# Antibody Fv design against ribonuclease P protein

The target is the ribonuclease P protein component from Candidatus Uhrbacteria.

Target sequence: MLTRPHRLTATKDIEKVWKRGHYFSTPVFGLKILRTGAPVSRFAVVAGLQVHKRAVKRNLAKRRIREALRKHIMSIAPGFDSVITARAPIVGKSYAEIEETLVWALHKVGLLI

Starting Fv, numbered sequentially along each chain: VH: QVQLVQSGAEVKKPGESVKVSCKASGYTLFFEFIHWVRQAPGQGLEWMGWIFPEFGRTQYNEKFKGRVTITADKSTSTAYMELSSLRSEDTAVYYCAREYGYSEYWGQGTTVTVSS VL: DIQMTQSPSSLSASVGDRVTITCKASQNIFKFVAWYQQKPGKAPKLLISSFNILQSGVPSRFSGSGSGTDFTLTISSLQPEDFATYFCQQDKLRRRTFGQGTKVEIK

Predicted starting complex, target first:
């Protein structure tokens, strides 16, 4: 999973991203991005009941997104807080499809170096 | 509706610099890539670089090795490309292109002619 | 840099023909392929992004496919207005490179 410096956990920081961040949508998740200027970028991954009724499915989706982030973390620009919100279509996707979509989205929003 | 309007044609001599502007309409936030691409007469497309103004980040094609500088002014929604130490082989049409999400919009092009 | 090798460099075809243009990348570029159409004296026009996402206003006779390093633009039934030069472009590392172009001439 993500190392501790890259985890966005404080409720007030997550709320700032929700209120002030730039939104970018894909078919399988949404991405909300806030510039912080901090030396590292941090991520929170959310999967609510709208993704799936069963917790096992929601947790799988979150784990796959986090693993894709971890794999590519050295290619992600510093200085941002981001919230990634899973969408229901993610449940039917393979890990490879999720990883490709994440890399593509990070690329399109200027976070991938 | 995004519209990109570039500055007019330029005639330059070798060793001079040129600065091409690319004004976008409809912006209050500059959250996109602005690419610069050139095309010499009868040739293909050559990427020069991009700027992502919101984050203040740029990347350049190493072919130009410090001769190209790309900037942006958020207050006027205008991007600029400056090419220095011009050579005759820099004669080309220079395009700006705005990349936002799945969409991409191109300016009309700016002809730069470098001749003695 | 990632090289894009486009073929053919030119072709002639009749209205109604199926036209296929291919592009090969020097390394795996995932889905970071775009296809452009350029008519004489005009800026390039994006037709397809992310290897198979058709742009708004682009006729459905245009389609993109491919995997890994090999990508294809297909025009299912060539029309007179499709006379143009077509470019593939990769954007995997935010360092765009273009294929050399394919000139499509209508017989």
């Amino acid at each position: 999973m993500l190392t501790r410096p890259h985890r966005l956990t404080a409720t007030k920081d997550i709320e700032k991203v929700w209120k002030r961040g730039h939104y970018f949508s894909t078919p399988v998740f949404g991405l909300k991005i806030l510039r912080t200027g901090a030396p590292v970028s941090r991520f929170a991954v959310v999967a609510g009941l709208q993704v799936h009724k069963r917790a096992v499915k929601r947790n799988l989706a979150k784990r796959r997104i986090r693993e894709a982030l971890r794999k590519h973390i050295m290619s992600i620009a510093p200085g941002f807080d981001s919230v990634i919100t899973a969408r229901a279509p993610i449940v039917g996707k393979s890990y490879a499809e999720i990883e490709e979509t994440l890399v593509w989205a990070l690329h399109k929003v200027g976070l991938l170096i | 509706q995004v519209q990109l309007v570039q500055s007019g044609a330029e005639v330059k001599k070798p060793g001079e610099s040129v600065k091409v502007s690319c004004k976008a309409s409809g912006y209050t936030l500059f959250f996109e890539f602005i690419h610069w691409v050139r095309q010499a007469p009868g040739q293909g497309l050559e990427w020069m670089g991009w700027i992502f103004p919101e984050f203040g980040r740029t990347q350049y094609n190493e072919k130009f090795k410090g001769r190209v500088t790309i900037t942006a002014d958020k207050s006027t929604s205008t991007a600029y490309m400056e090419l220095s130490s011009l050579r005759s082989e820099d004669t080309a049409v220079y395009y700006c292109a705005r990349e936002y999400g799945y969409s991409e919009y191109w300016g009309q092009g700016t002809t730069v002619t470098v001749s003695s | 840099d990632i090289q894009m090798t486009q073929s053919p460099s030119s072709l002639s075809a009749s209205v109604g023909d199926r036209v296929t243009i291919t592009c090969k990348a020097s390394q795996n570029i995932f889905k970071f392929v775009a296809w452009y159409q350029q008519k004489p004296g005009k800026a390039p026009k994006l037709l397809i992004s992310s290897f198979n996402i058709l742009q708004s206003g682009v006729p459905s006779r245009f389609s993109g496919s491919g995997s890994g390093t090999d990508f294809t633009l297909t025009i299912s039934s060539l029309q007179p207005e499709d006379f143009a030069t077509y470019f593939c472009q990769q954007d995997k590392l935010r360092r765009r490179t273009f294929g050399q172009g394919t000139k499509v001439e209508i017989k």

All structures and outcomes here are inferred from computed models rather than measured.

## Contacts around target Trp104, His107 and Lys108

Think of round 1, heavy p.Phe33Leu/p.Tyr102Met with light p.Phe32Gln, as a large downgrade to predicted binding. In the starting design, heavy Phe33 rests on target Lys108 and Gly110, while heavy Tyr102 and light Phe32 meet target Trp104. The variant cannot be placed reliably, perhaps because three flat packing surfaces vanish together.

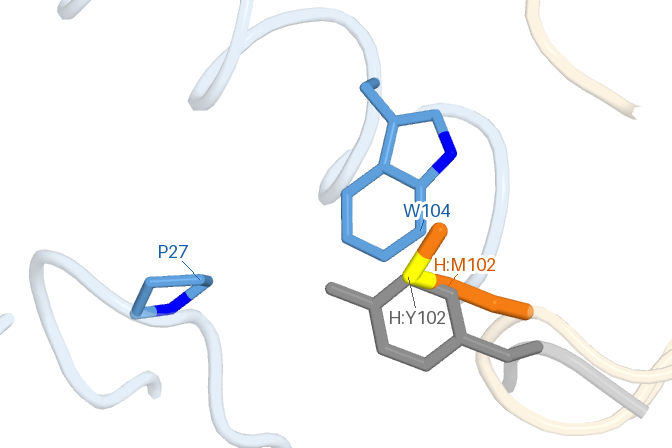
Heavy p.Tyr102Met near target Pro27 and Trp104, with the old side chain gray, the new one orange and target residues blue. Only one of the repeated predictions is pictured each time, with dashes for its possible hydrogen bonds; the description keeps to bonds found in a majority of the models.

In round 2, heavy p.Glu99Gln with light p.Phe32Ile likely disfavors complex formation, and strongly. Heavy Glu99 in CDR-H3 forms a salt bridge with target Lys108, which neutral glutamine cannot reproduce, and isoleucine removes a ring from beside target Trp104. No dependable pose emerges.

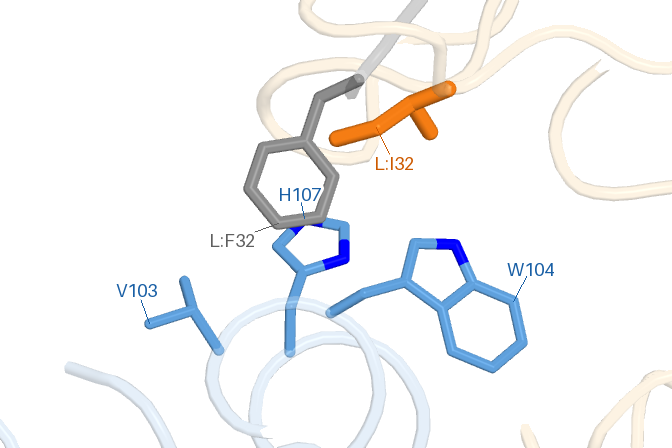
Light p.Phe32Ile near target Val103, Trp104 and His107.

If we introduce heavy p.Phe31Asp/p.Phe52Ser with light p.Arg94Ala in round 3, we see much looser predicted binding. Heavy Phe31 packs against target His22, heavy Phe52 covers target Val109 and Gly110, and light Arg94 hydrogen-bonds to target His107. The smaller replacements plausibly leave gaps, but their placement is uncertain.

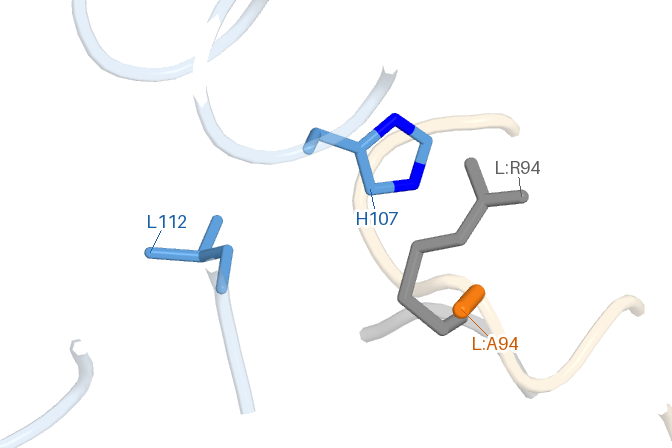
Light p.Arg94Ala, overlaid on the earlier pose, near target His107 and Leu112.

## CDR-H2 and the outer contacts

Think of round 4, heavy p.Glu54Arg with light p.Lys31Asn/p.Lys92Ser, as a steep drop in predicted binding. Heavy Glu54 has a backbone hydrogen bond to target Arg35, while light Lys31 and Lys92 only graze target Glu100 and His107, respectively. The variant has no trustworthy pose; repulsion between heavy Arg54 and target Arg35 is one possible cause.

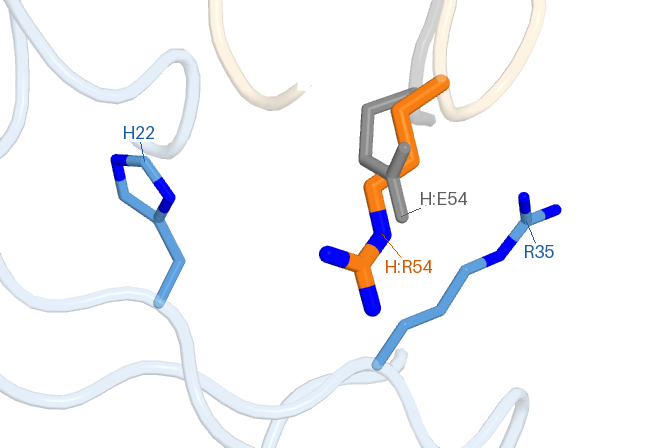
Heavy p.Glu54Arg, overlaid on the earlier pose, near target His22 and Arg35.

Round 5, heavy p.Phe55Tyr/p.Arg57Trp, likely disfavors complex formation by a wide margin. Heavy Phe55 nestles among target Arg35, Phe80, Gly110 and Leu111, and heavy Arg57 hydrogen-bonds to the target Gly110 backbone. An added hydroxyl and a rigid indole may fit poorly here, though the model is too unsure to say.

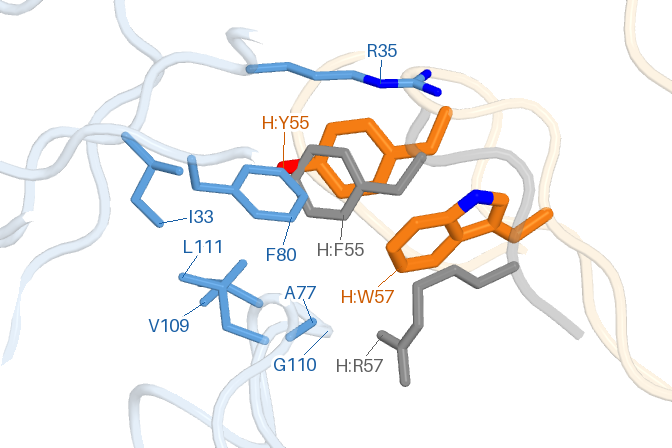
Heavy p.Phe55Tyr/p.Arg57Trp near target Arg35, Phe80, Gly110 and Leu111.

With heavy p.Phe31Asn/p.Glu99Asp and light p.Lys31Arg in round 6, we see looser predicted binding, again without a reliable pose. Aspartate keeps its charge but may be too short to reach target Lys108, and asparagine gives up the ring against target His22. The light swap changes only a marginal contact.

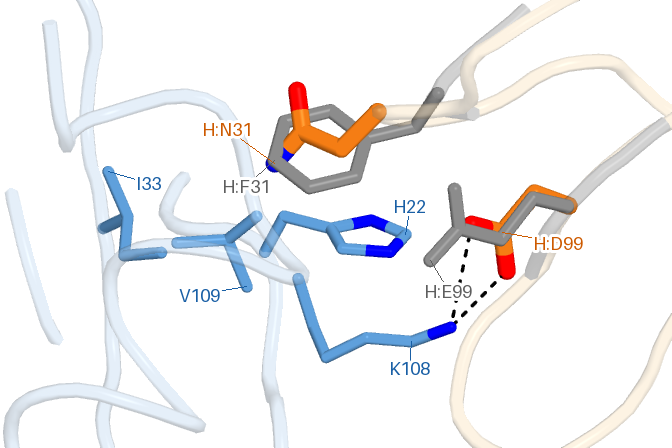
Heavy p.Phe31Asn/p.Glu99Asp near target His22, Ile33, Lys108 and Val109.

Think of round 7, heavy p.Glu54Gln with light p.Phe30Tyr/p.Lys92Arg, as an upgrade to predicted binding. Heavy Gln54 and light Tyr30 make no lasting contact, and light Arg92 only brushes target His107, so the swapped residues do not explain the gain. The backbone bond to target Arg35 passes from heavy position 54 to heavy Phe55, and heavy Phe31 gains packing against target Phe24. This becomes the running best.

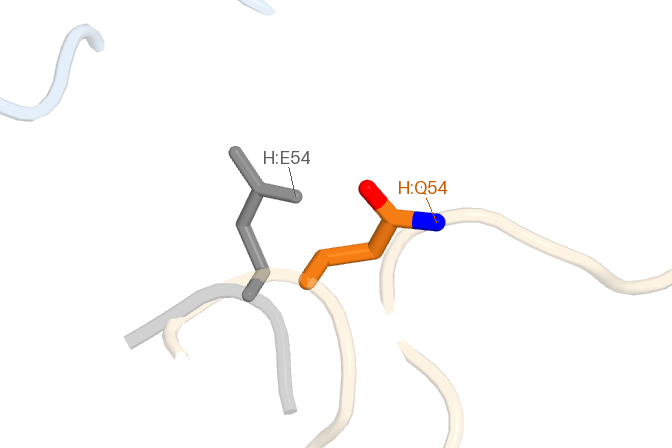
Heavy p.Glu54Gln, with no target residue close enough to draw.

## The light chain and the target helix

In round 8, light p.Phe32Trp/p.Ser50Ala/p.Asp91Glu likely disfavors complex formation. Light Phe32 touches target Val103, Trp104 and His107, whereas the larger tryptophan meets target Glu100 and Trp104. Light Ala50 trades a hydrogen bond to target Trp104 for packing, and light Glu91 keeps a backbone bond to target His107 but stops packing against it. These losses may outweigh a new bond from light Arg94 to that histidine's backbone.

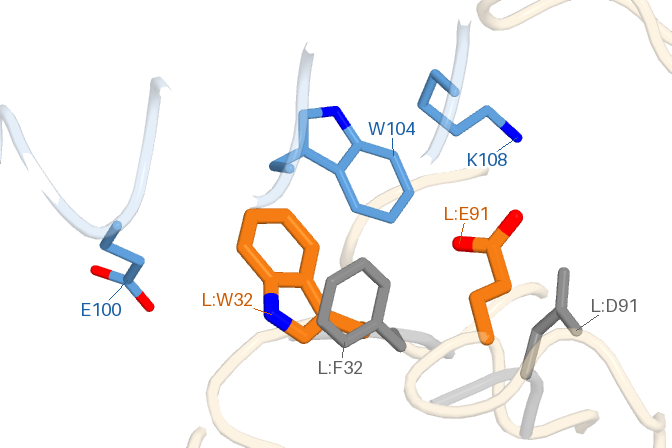
Light p.Phe32Trp/p.Asp91Glu near target Glu100, Trp104 and Lys108, with the old binder overlaid on the new pose.

If round 9 introduces heavy p.Phe55Tyr/p.Tyr100Leu with light p.Phe32Tyr, predicted binding loosens. The pose shifts: light Tyr32 hydrogen-bonds to target Thr101 but leaves target Val103 and His107, heavy Tyr55 reaches target Ala77 but loses the bond to target Arg35, and heavy Leu100 drops a faint contact. Other contacts form, but apparently do not offset losses that include heavy Arg57's bond to target Gly110 and light Lys31's salt bridge with target Glu100.

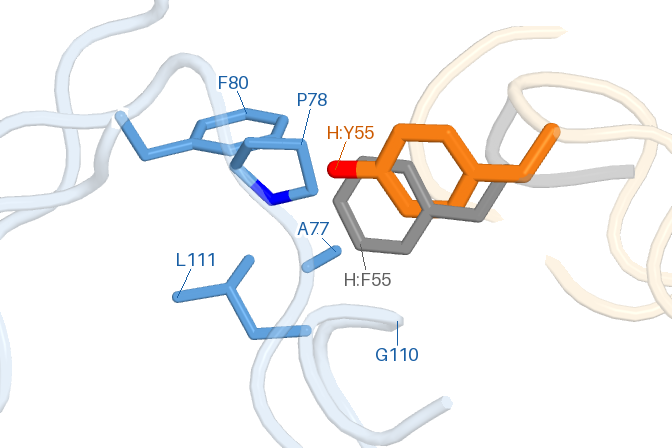
Heavy p.Phe55Tyr near target Ala77, Phe80 and Gly110, with the old binder overlaid on the new pose.

Think of round 10, heavy p.Glu99Arg with light p.Asp91His/p.Arg94Ser, as a major downgrade to predicted binding. Two acids disappear, and heavy Arg99 puts a positive charge where target Lys108 had its salt-bridge partner. Both light swaps also alter contacts with target His107. Repulsion is a reasonable guess, but no pose is firm enough to check.

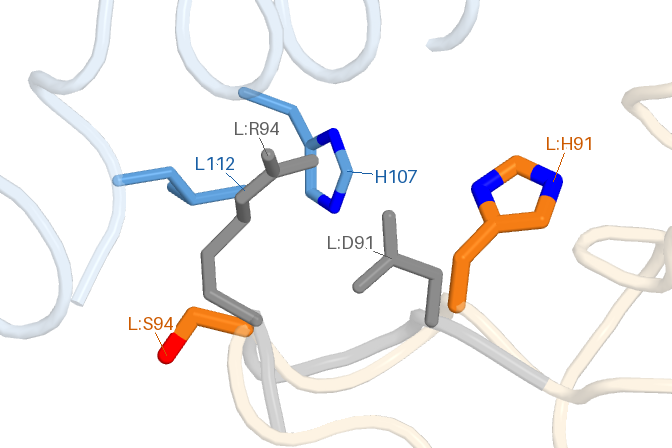
Light p.Asp91His/p.Arg94Ser, overlaid on the earlier pose, near target His107 and Leu112.

In round 11, heavy p.Tyr100Asp with light p.Asp91Tyr likely disfavors complex formation sharply. Heavy Tyr100 only skims target Phe24, whereas light Asp91 sits against target His107 and bonds to it through the backbone. Tyrosine could crowd that spot, although the variant's position is unresolved.

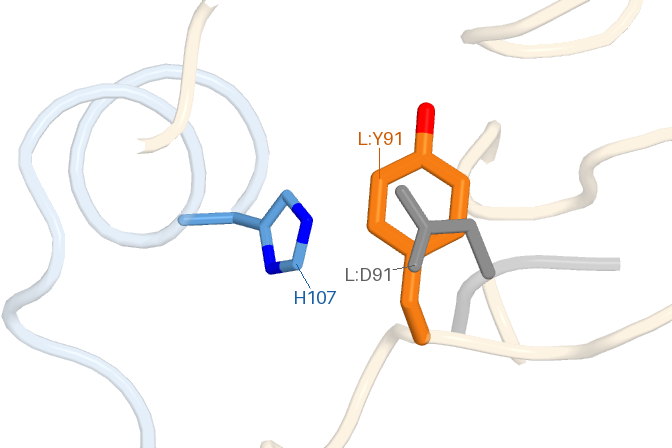
Light p.Asp91Tyr beside target His107.

With heavy p.Phe55Tyr and light p.Arg92Gln/p.Arg94Leu in round 12, we see far looser predicted binding and no convincing pose. Both light arginines beside target His107 go, and leucine cannot supply light Arg94's hydrogen bond. Heavy Tyr55, replacing the ring on target Phe80, has now appeared in three losing variants, though never alone.

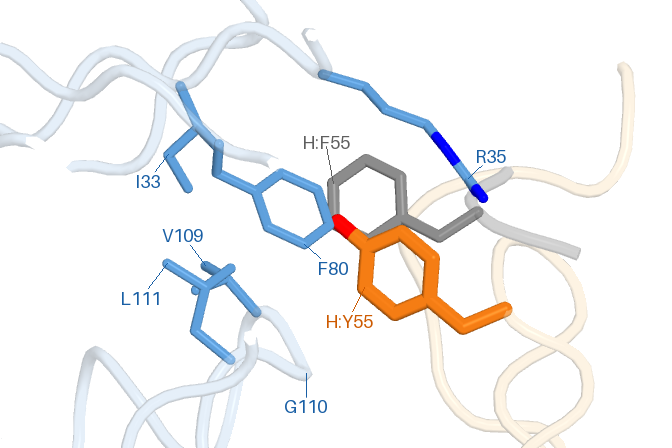
Heavy p.Phe55Tyr near target Arg35, Phe80, Gly110 and Leu111.

## The helix end and neighboring strands

Think of round 13, heavy p.Phe33Tyr with light p.Leu93Arg, as a large upgrade to predicted binding. Heavy Phe33 rests on target Gly110; tyrosine instead packs against target His107 and Lys108 and hydrogen-bonds to the histidine's backbone. Light position 93 goes from grazing target Ile113 to a salt bridge with target Glu100. The pose shifts, bringing heavy Tyr102 onto target Phe24 and the Ser25 backbone, while light Lys31 loses its salt bridge and heavy Phe55 its backbone bond. Either swap could drive the gain, and both enter the running best.

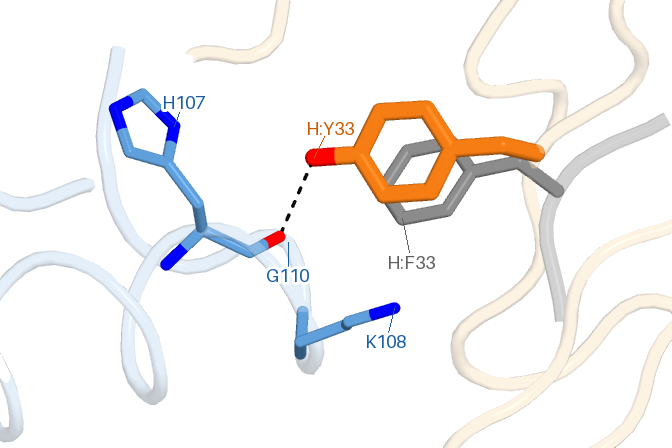
Heavy p.Phe33Tyr near target His107, Lys108 and Gly110.

In round 14, heavy p.Gly101Asp/p.Tyr102Trp with light p.Phe32Ile likely disfavors complex formation heavily. Heavy Asp101 keeps glycine's backbone bond to target Lys108, but heavy Trp102 retains only target Trp104, losing target Phe24 and Ser25. In the shifted pose, light Ile32 leaves target Glu100, Thr101 and Trp104 for target His107, and light Phe51 also comes off target Trp104. Dismantling this aromatic cluster plausibly explains the drop.

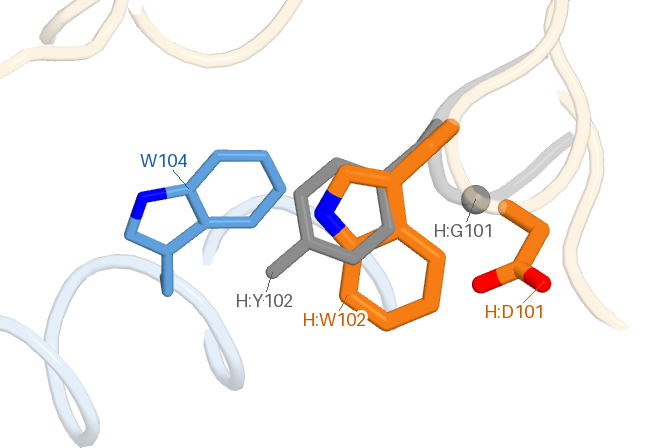
Heavy p.Gly101Asp/p.Tyr102Trp near target Trp104, with the old binder overlaid on the new pose.

If we introduce heavy p.Gln54Glu/p.Phe55Ser with light p.Arg94Ser in round 15, we see tighter predicted binding. Heavy Glu54 turns a glancing contact with target Arg35 into a salt bridge, while heavy Ser55 gives up target Phe80. Light Ser94 still packs against target His107 but removes a positive charge near target Lys108. Heavy Tyr33 gains another bond to target His107, and heavy Gly101 loses its bond to target Lys108. Better charge matching may explain the gain, and all three swaps are kept.

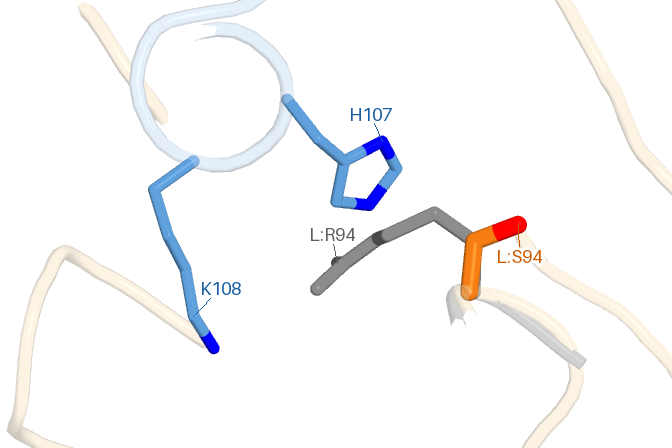
Light p.Arg94Ser near target His107 and Lys108.

## What the predictions favor

The round 15 design is best overall, with a confidently modelled interface and much stronger predicted binding than the start. It carries heavy p.Phe33Tyr/p.Phe55Ser and light p.Phe30Tyr/p.Lys92Arg/p.Leu93Arg/p.Arg94Ser.

Its sequence: VH: QVQLVQSGAEVKKPGESVKVSCKASGYTLFFEYIHWVRQAPGQGLEWMGWIFPESGRTQYNEKFKGRVTITADKSTSTAYMELSSLRSEDTAVYYCAREYGYSEYWGQGTTVTVSS VL: DIQMTQSPSSLSASVGDRVTITCKASQNIYKFVAWYQQKPGKAPKLLISSFNILQSGVPSRFSGSGSGTDFTLTISSLQPEDFATYFCQQDRRSRRTFGQGTKVEIK

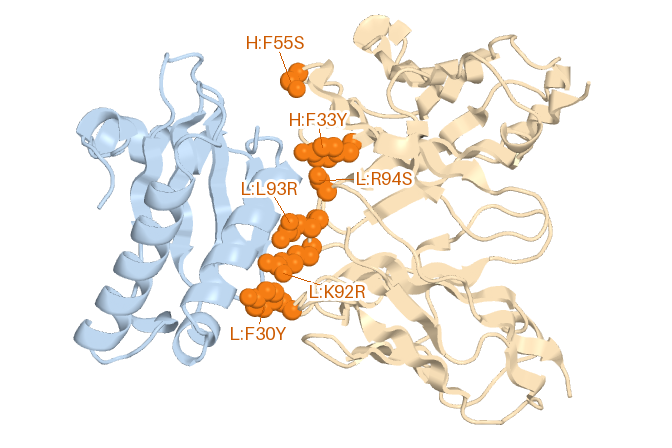
The final complex, with the target pale blue, the binder pale orange and side chains that differ from the start as orange spheres.

The predictions favor rings around target Trp104, from heavy Tyr102 and light Phe32 and Phe51, and a ring with a hydrogen-bonding tip, heavy Tyr33, at target His107. Heavy Phe31 covers target His22, Ile33 and Val109, while heavy Phe52 and Arg57 hold target Gly110.

They also favor opposite charges: heavy Glu99 and light Asp91 for target Lys108, heavy Glu54 for target Arg35, and a light arginine for target Glu100, supplied by Arg92 rather than Arg93 in the final model. Small serines can serve at heavy 55 and light 94.

The changes to avoid are replacing heavy Phe31, Glu99 or Tyr102, or light Phe32 or Asp91, even conservatively, and placing tyrosine at heavy 55 or arginine at heavy 54. Every such variant fares worse in the predictions, but each carries other swaps too, so these are patterns rather than isolated effects.